The target is a DUF1508 domain-containing protein from Actinoplanes.

Target sequence: MSAARFRVLQLQPGRVYWRLLAINNRDLGRAATAFPDVRSCRAAVVWLQEHAAQLSVLTVRTGPTSWGWRIVADGPAVAVASRQYQRRIQAEQAAAIVLALIPGAEPLADDGVLAI

Starting nanobody, numbered sequentially along its chain: ELQLVESGGGLVQAGGSLTVSCAASGRIPDSYLLAWSRQAPGKERELVAGINAKGITVYADTVKGRFTISRDNAKNTLYLQMNSLKPEDTAMYYCAAFNMLTGDTDDPSSYWGQGTQVTVSG

Predicted starting complex, target first:
Amino acid sequence: MSAARFRVLQLQPGRVYWRLLAINNRDLGRAATAFPDVRSCRAAVVWLQEHAAQLSVLTVRTGPTSWGWRIVADGPAVAVASRQYQRRIQAEQAAAIVLALIPGAEPLADDGVLAI
Amino acid sequence: ELQLVESGGGLVQAGGSLTVSCAASGRIPDSYLLAWSRQAPGKERELVAGINAKGITVYADTVKGRFTISRDNAKNTLYLQMNSLKPEDTAMYYCAAFNMLTGDTDDPSSYWGQGTQVTVSG
């Protein structure tokens, strides 16, 4: 099964992010905000997988010749691009790929084993 | 090399419906997101809809509820059914295929068609 997968990213105690990895380990996108623990981060991933069809994409200029994307639910961003793109359409394509992968991606593990 | 050819564009009155099609010259790998993009005169090309091999769809907010993307794998054909058309839907519509395995290529290993014109009057 060649599916994308969610993995925990924890840079500081009590600040947990998820990231979405392609099968080739490229970092496609990540949580827009930190979670206090792995359990709440996992719940957010489950929510994303269940609601992907209701989410919207915003492209965001991140520099003079660079673009990122945000995925938003009725206000707050829930996911952000992990890298920058030279053209707006490329950011749109990347976000569409992420949204298409999210429902079928391997979720965060229950046991919280993974760190990076 | 995979070739994509759009058809079915034309002139339609506001409120009307139209289906555009995209024929692929061969089998499209399951790792690709098939998509429709559009470009109106003087505007940047924008993504309209996408569908993966498992049938998961994505839509731009401006077309949700009005447009339906679908694919027929046996015919290597992608469809966009457009209902409740508005003058602002007037654009050249492009079929595209994007590789999902890399997810973040700056130079797309993507394929594009030459486009089919949709003009919505009234």

Every structure here, and every verdict on whether a change helps, harms or maintains binding, is computed rather than measured.

## Round 1: Met100Leu and Thr102Asn

We begin in the binder's CDR3 with Met100Leu and Thr102Asn, and the pair ranks lower than the starting design, our parent. A flexible hydrophobic side chain becomes branched, and a hydroxyl gives way to an amide. Neither design can be placed reliably on the target, so we cannot blame a contact or either substitution alone.

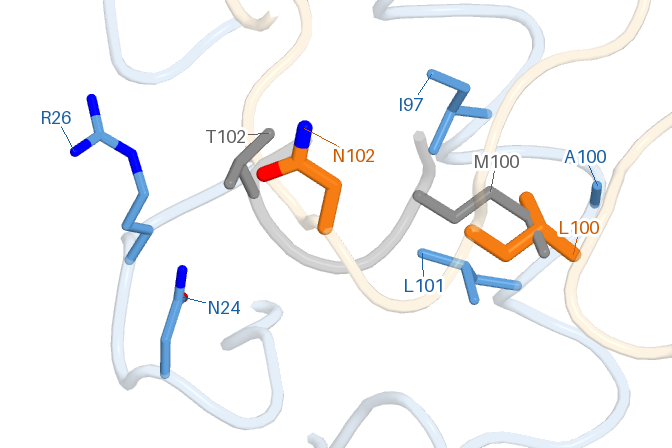
Met100Leu and Thr102Asn, with old side chains in gray, new ones in orange, and target Asn24, Arg26, Ile97, Ala100 and Leu101 in blue. Here and below, any dashes link polar atoms that lie close in one sampled model; the text goes by what most predictions agree on, which may be fewer bonds.

## Round 2: Asp104Glu

Asp104Glu, also in CDR3, comes out about level with the parent. The longer side chain keeps its negative charge, and in the model it lies against target Arg26 and forms a salt bridge with it. The parent's placement is too uncertain to compare contacts, and with no gain in rank, we keep aspartate.

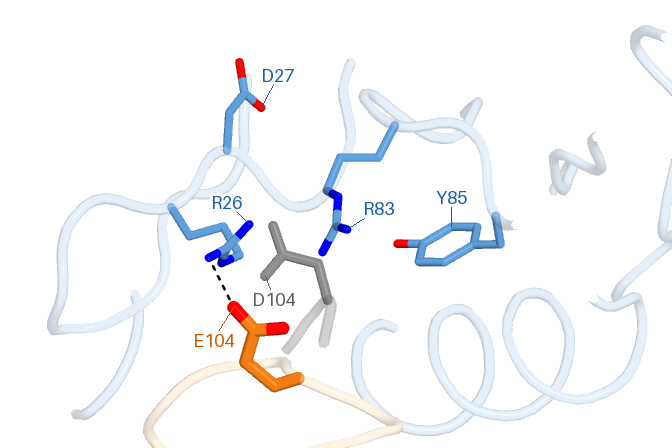
Asp104Glu with target Arg26, Asp27, Arg83 and Tyr85.

## Round 3: Thr102Val

With Thr102Val in CDR3, the nanobody is predicted to bind worse. Valine has nearly the shape of threonine, with a methyl in place of the hydroxyl. That hydroxyl may be useful, but neither design has a dependable pose to show how.

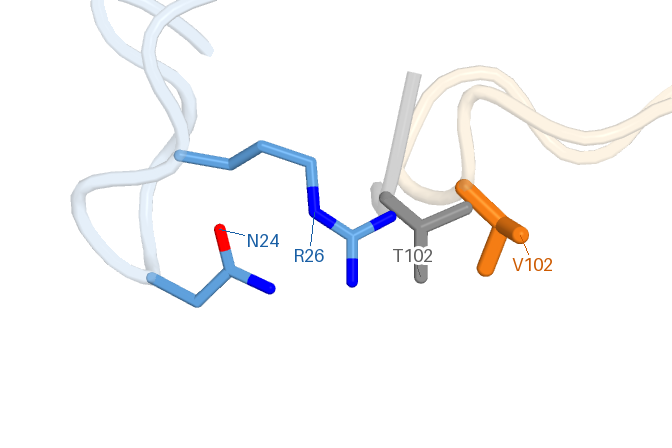
Thr102Val with target Asn24 and Arg26.

## Round 4: Gly103Ile

Next along the loop is Gly103Ile, which comes out behind. Isoleucine adds bulk and restricts a backbone that glycine leaves flexible. Either could matter, though the binding geometry is unresolved before and after.

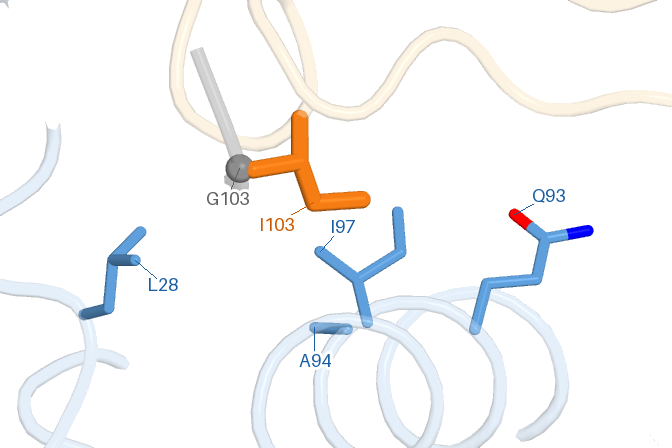
Gly103Ile with target Leu28, Gln93, Ala94 and Ile97.

## Round 5: Asp106Asn

Asp106Asn ranks lower than the parent. This CDR3 substitution removes a negative charge while roughly preserving size, so we might infer that the charge helps. Neither model is reliable enough to identify a partner for it.

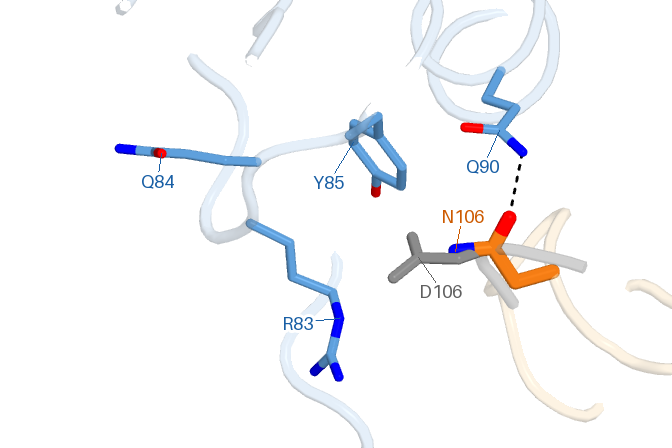
Asp106Asn with target Arg83, Gln84, Tyr85 and Gln90.

## Round 6: Phe98Arg

Near the start of CDR3, Phe98Arg gives a design that is predicted to bind worse. A large aromatic ring becomes a long, positively charged side chain. The nanobody still has no settled position on the target, so contacts cannot explain the drop.

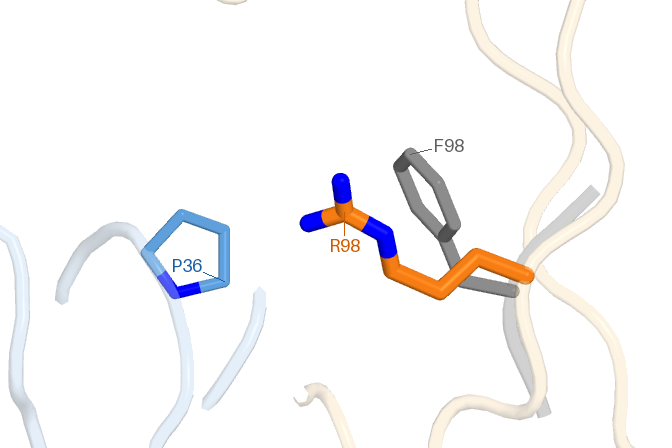
Phe98Arg with target Pro36, the old binder laid onto the new pose.

## Round 7: Asp104His

We return to binder position 104 with Asp104His, and it comes out behind. Histidine puts a mostly neutral ring where the acid was. Since glutamate holds level, losing the charge is a plausible cause, although we have no trustworthy contacts for this variant or the parent.

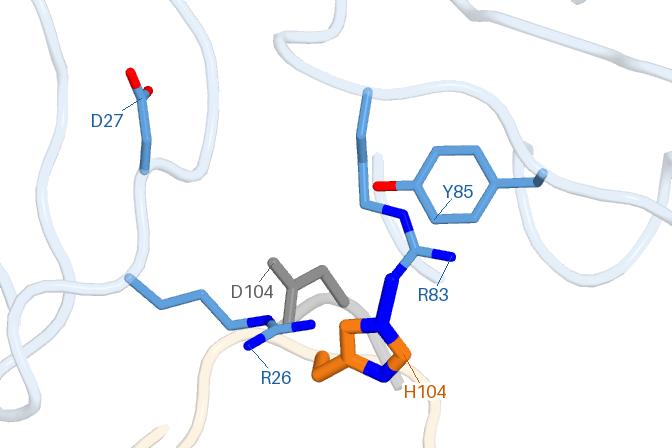
Asp104His with target Arg26, Asp27, Arg83 and Tyr85.

## Round 8: Asp104Gln

Asp104Gln ranks lower as well. Its placement is uncertain, but the comparison is instructive, because glutamine is close to glutamate in shape and lacks its charge. Taken together, the variants suggest that this CDR3 position prefers an acid, probably to pair with target Arg26.

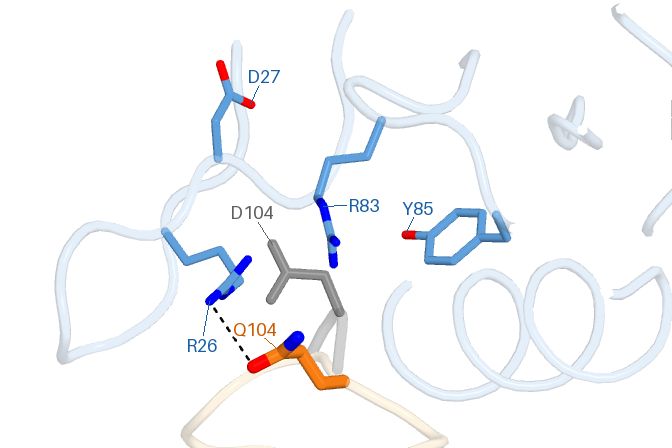
Asp104Gln with target Arg26, Asp27, Arg83 and Tyr85.

## Round 9: Thr102Tyr

Thr102Tyr leaves predicted binding about the same, and the parent stays. Tyrosine is much larger than threonine but, unlike valine, retains a hydroxyl. This CDR3 position may therefore tolerate bulk, though neither pose is firm enough to show where the side chain goes.

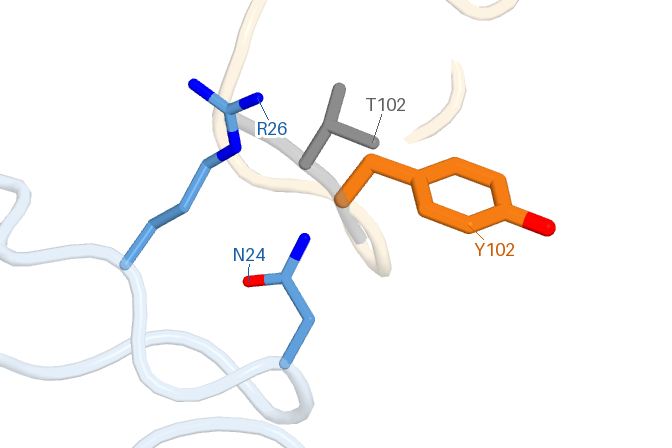
Thr102Tyr with target Asn24 and Arg26.

## Round 10: Val58Ile

Over in CDR2, Val58Ile comes out behind in the prediction. The side chain stays branched and hydrophobic and grows by just one carbon. Space may be tight here, but without a reliable complex that remains a guess.

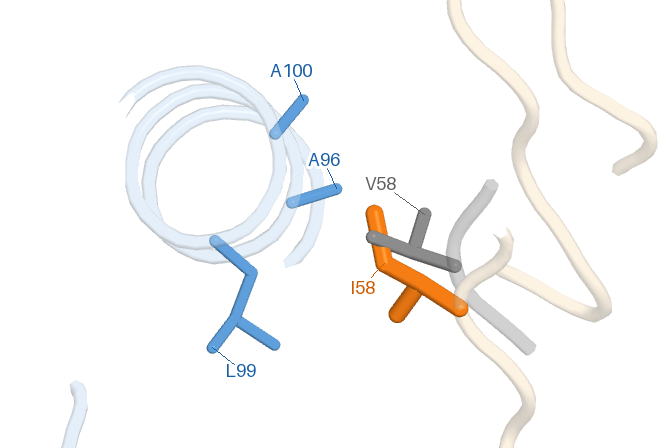
Val58Ile with target Ala96, Leu99 and Ala100.

## Round 11: Thr105Phe

Back in CDR3, the Thr105Phe variant is predicted to bind worse. A small side chain that can form hydrogen bonds becomes a large nonpolar ring. With both placements in doubt, we cannot separate the added bulk from the missing hydroxyl.

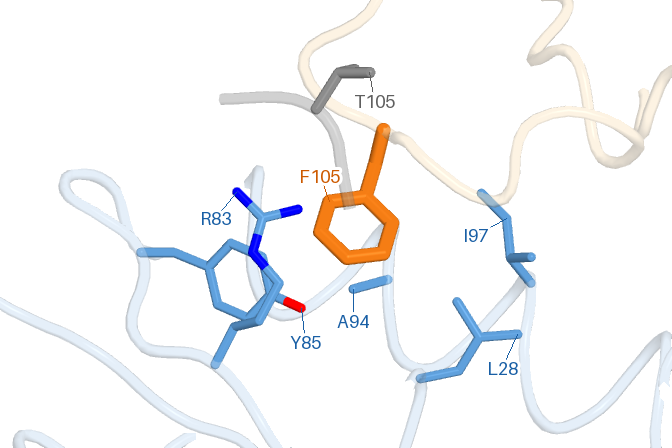
Thr105Phe with target Leu28, Arg83, Tyr85, Ala94 and Ile97.

## Round 12: Gly103Leu

Gly103Leu ranks lower, so our parent is still the starting design. Again there are no dependable contacts to read. Leucine and isoleucine both lose to glycine, which suggests that CDR3 needs either a very small residue or backbone freedom at this point.

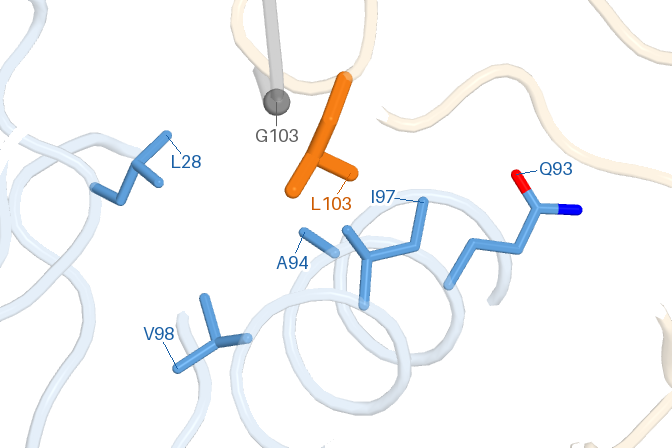
Gly103Leu with target Leu28, Gln93, Ala94, Ile97 and Val98.

## Round 13: Phe98Leu

Phe98Leu ranks higher and becomes the new parent. Where the phenylalanine design has no settled placement, this one does, with the CDR3 leucine resting against target Gln93. Leucine is smaller than both phenylalanine and arginine, so a reasonable inference is that less bulk lets the loop seat against this target helix.

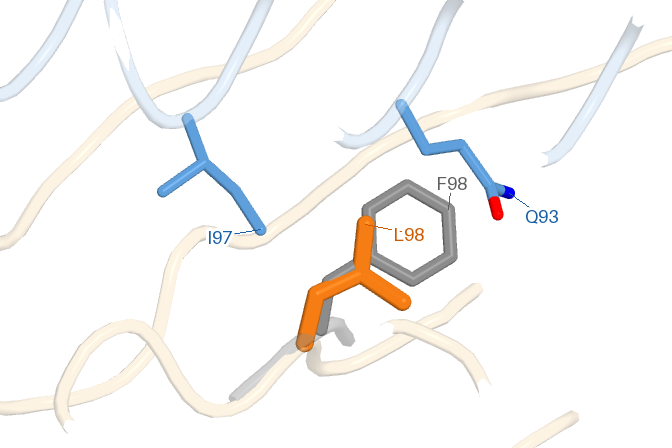
Phe98Leu with target Gln93 and Ile97.

## Round 14: Asn52Thr and Leu101Arg

Now we combine Asn52Thr in CDR2 with Leu101Arg in CDR3, and the design comes out far ahead. Binder Asn52 has a hydrogen bond to the backbone of target Ala100, whereas threonine only grazes that residue. At binder position 101, leucine and arginine both lie against target Ile23, but the arginine variant adds backbone-to-backbone hydrogen bonds with target Ile23 and Asn24.

Other contacts appear too. Binder Val58 meets target Ala100, binder Thr102 settles against target Asn24, and binder Thr105 forms a hydrogen bond to the backbone of target Gln90. Because the new bonds at binder Arg101 use its main chain, the gain may reflect a better-seated loop more than the added charge. We cannot credit either substitution alone, and both are carried forward.

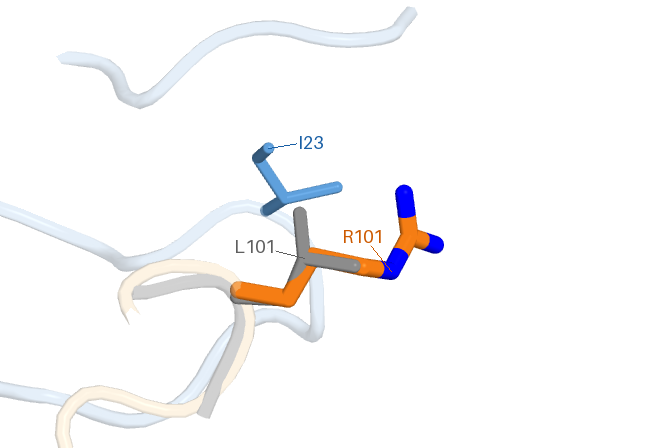
Leu101Arg with target Ile23.

## Round 15: Leu98Ser and Asp104Glu

Together, Leu98Ser and Asp104Glu in CDR3 rank about even with the parent, and neither is kept. Leucine fits against target Gln93 and Ile97, which serine hardly reaches. Glutamate preserves the packing and salt bridge that aspartate makes with target Arg26.

Meanwhile, binder Trp112 gains contact with target Ile89, and binder Val58 loses contact with target Ala100. These shifts may offset one another. A small residue seems tolerable at binder position 98, at least in this pairing.

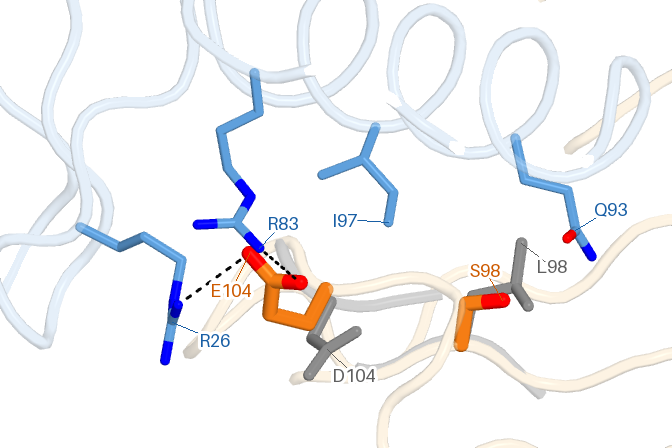
Leu98Ser and Asp104Glu with target Arg26, Arg83, Gln93 and Ile97.

## Round 16: Leu33Glu

With Leu33Glu in CDR1, the nanobody is predicted to bind far worse. The parent's leucine nestles against target Ala96 and Ile97, a nonpolar patch of helix, while the variant can no longer be placed with confidence. The likely difficulty is that glutamate would have to shed water against side chains that offer its charge nothing in return.

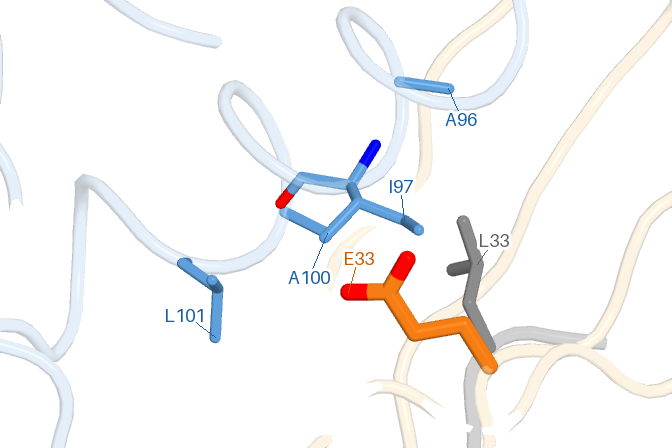
Leu33Glu with target Ala96, Ile97, Ala100 and Leu101, the variant laid onto the parent's pose.

## Round 17: Ser110Ile

Ser110Ile, late in CDR3, comes out ahead and is carried forward. Serine has no consistent contact with the target, and isoleucine only brushes target Gln93, which hardly explains the gain. Elsewhere, binder Asp106 gains a salt bridge with target Arg83, while binder Arg45 loses its packing against target Ile89. The benefit may be indirect, through a change in how the loop sits.

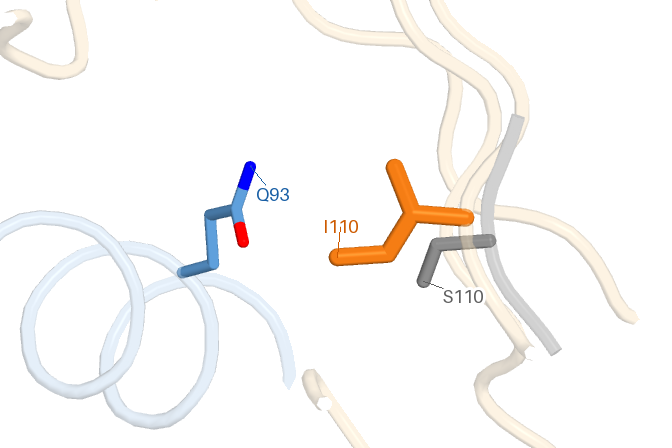
Ser110Ile with target Gln93.

## Round 18: Leu33Tyr and Asp107Ser

Pairing Leu33Tyr in CDR1 with Asp107Ser in CDR3 gives a design that ranks far lower, so the parent stands. In the parent, the leucine sits against target Ala96 and Ile97, and the aspartate makes only glancing contact with target Arg87 and Gln90. The variant has no reliable pose. Tyrosine may be too large or too polar for the leucine's place, but losing the aspartate could also contribute.

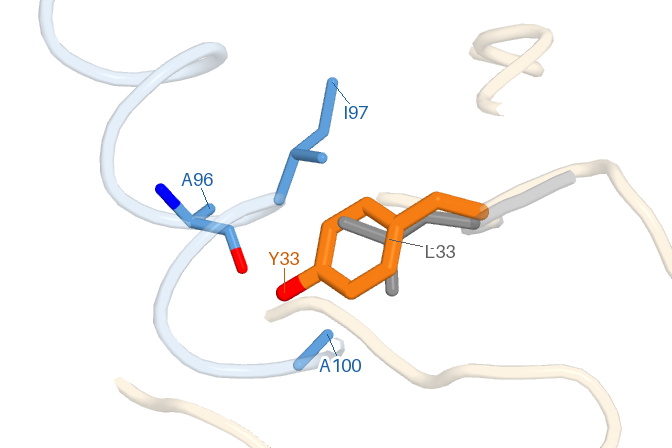
Leu33Tyr with target Ala96, Ile97 and Ala100, the variant laid onto the parent's pose.

## What this target wants

The best design overall comes from round 17. It carries Asn52Thr, Phe98Leu, Leu101Arg and Ser110Ile, has a confidently modelled interface, and is predicted to bind far better than the start.

Final sequence: ELQLVESGGGLVQAGGSLTVSCAASGRIPDSYLLAWSRQAPGKERELVAGITAKGITVYADTVKGRFTISRDNAKNTLYLQMNSLKPEDTAMYYCAALNMRTGDTDDPSIYWGQGTQVTVSG

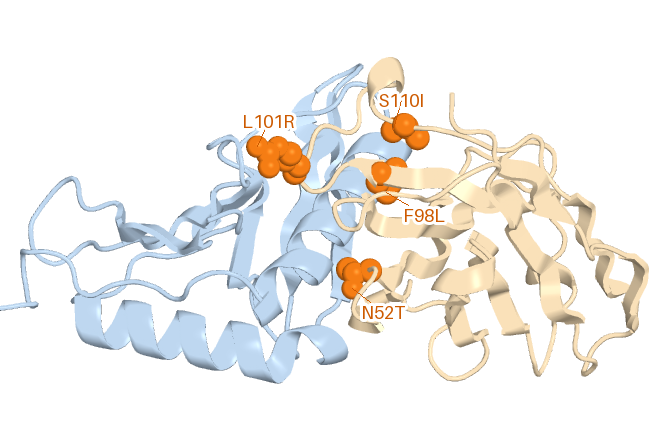
The whole final complex, with the target in pale blue, the binder in pale orange and side chains that differ from the start as orange spheres.

The predictions favor moderately sized hydrophobic side chains along the target's helical surface. Binder Leu33 covers target Ala96 and Ile97, binder Leu98 meets target Gln93 and Ile97, and binder Met100 lies against target Ile97 and Leu101. From CDR2, Ile56 and Val58 extend that cover over target Leu99, Ala100 and Pro103.

At the target's loops, the models favor polar partners. Binder Arg101 pairs its backbone with target Ile23 and Asn24, and binder Thr102 rests on that same asparagine. Acids at binder positions 104 and 106 answer target Arg26 and Arg83, respectively, with either aspartate or glutamate serving at 104. Between them, binder Thr105 reaches back to the helix, bonding to the backbone of target Gln90.

The framework takes part as well. Its Leu47 and Trp112 meet target Glu92 and Gln93, and its Asp61 and Lys64 form hydrogen bonds with target Ser56 and the backbone of target Leu55, although no round tests these positions.

The predictions also favor keeping binder Thr52 and Arg101 together, along with Ile110. In the binder, they argue most strongly against an acid at position 33, and against tyrosine there combined with serine at 107. More tentatively, since the evidence comes from designs with uncertain poses, they disfavor neutralizing 104 or 106, putting valine at 102, placing phenylalanine or arginine at 98, and adding bulk at 58, 103 or 105.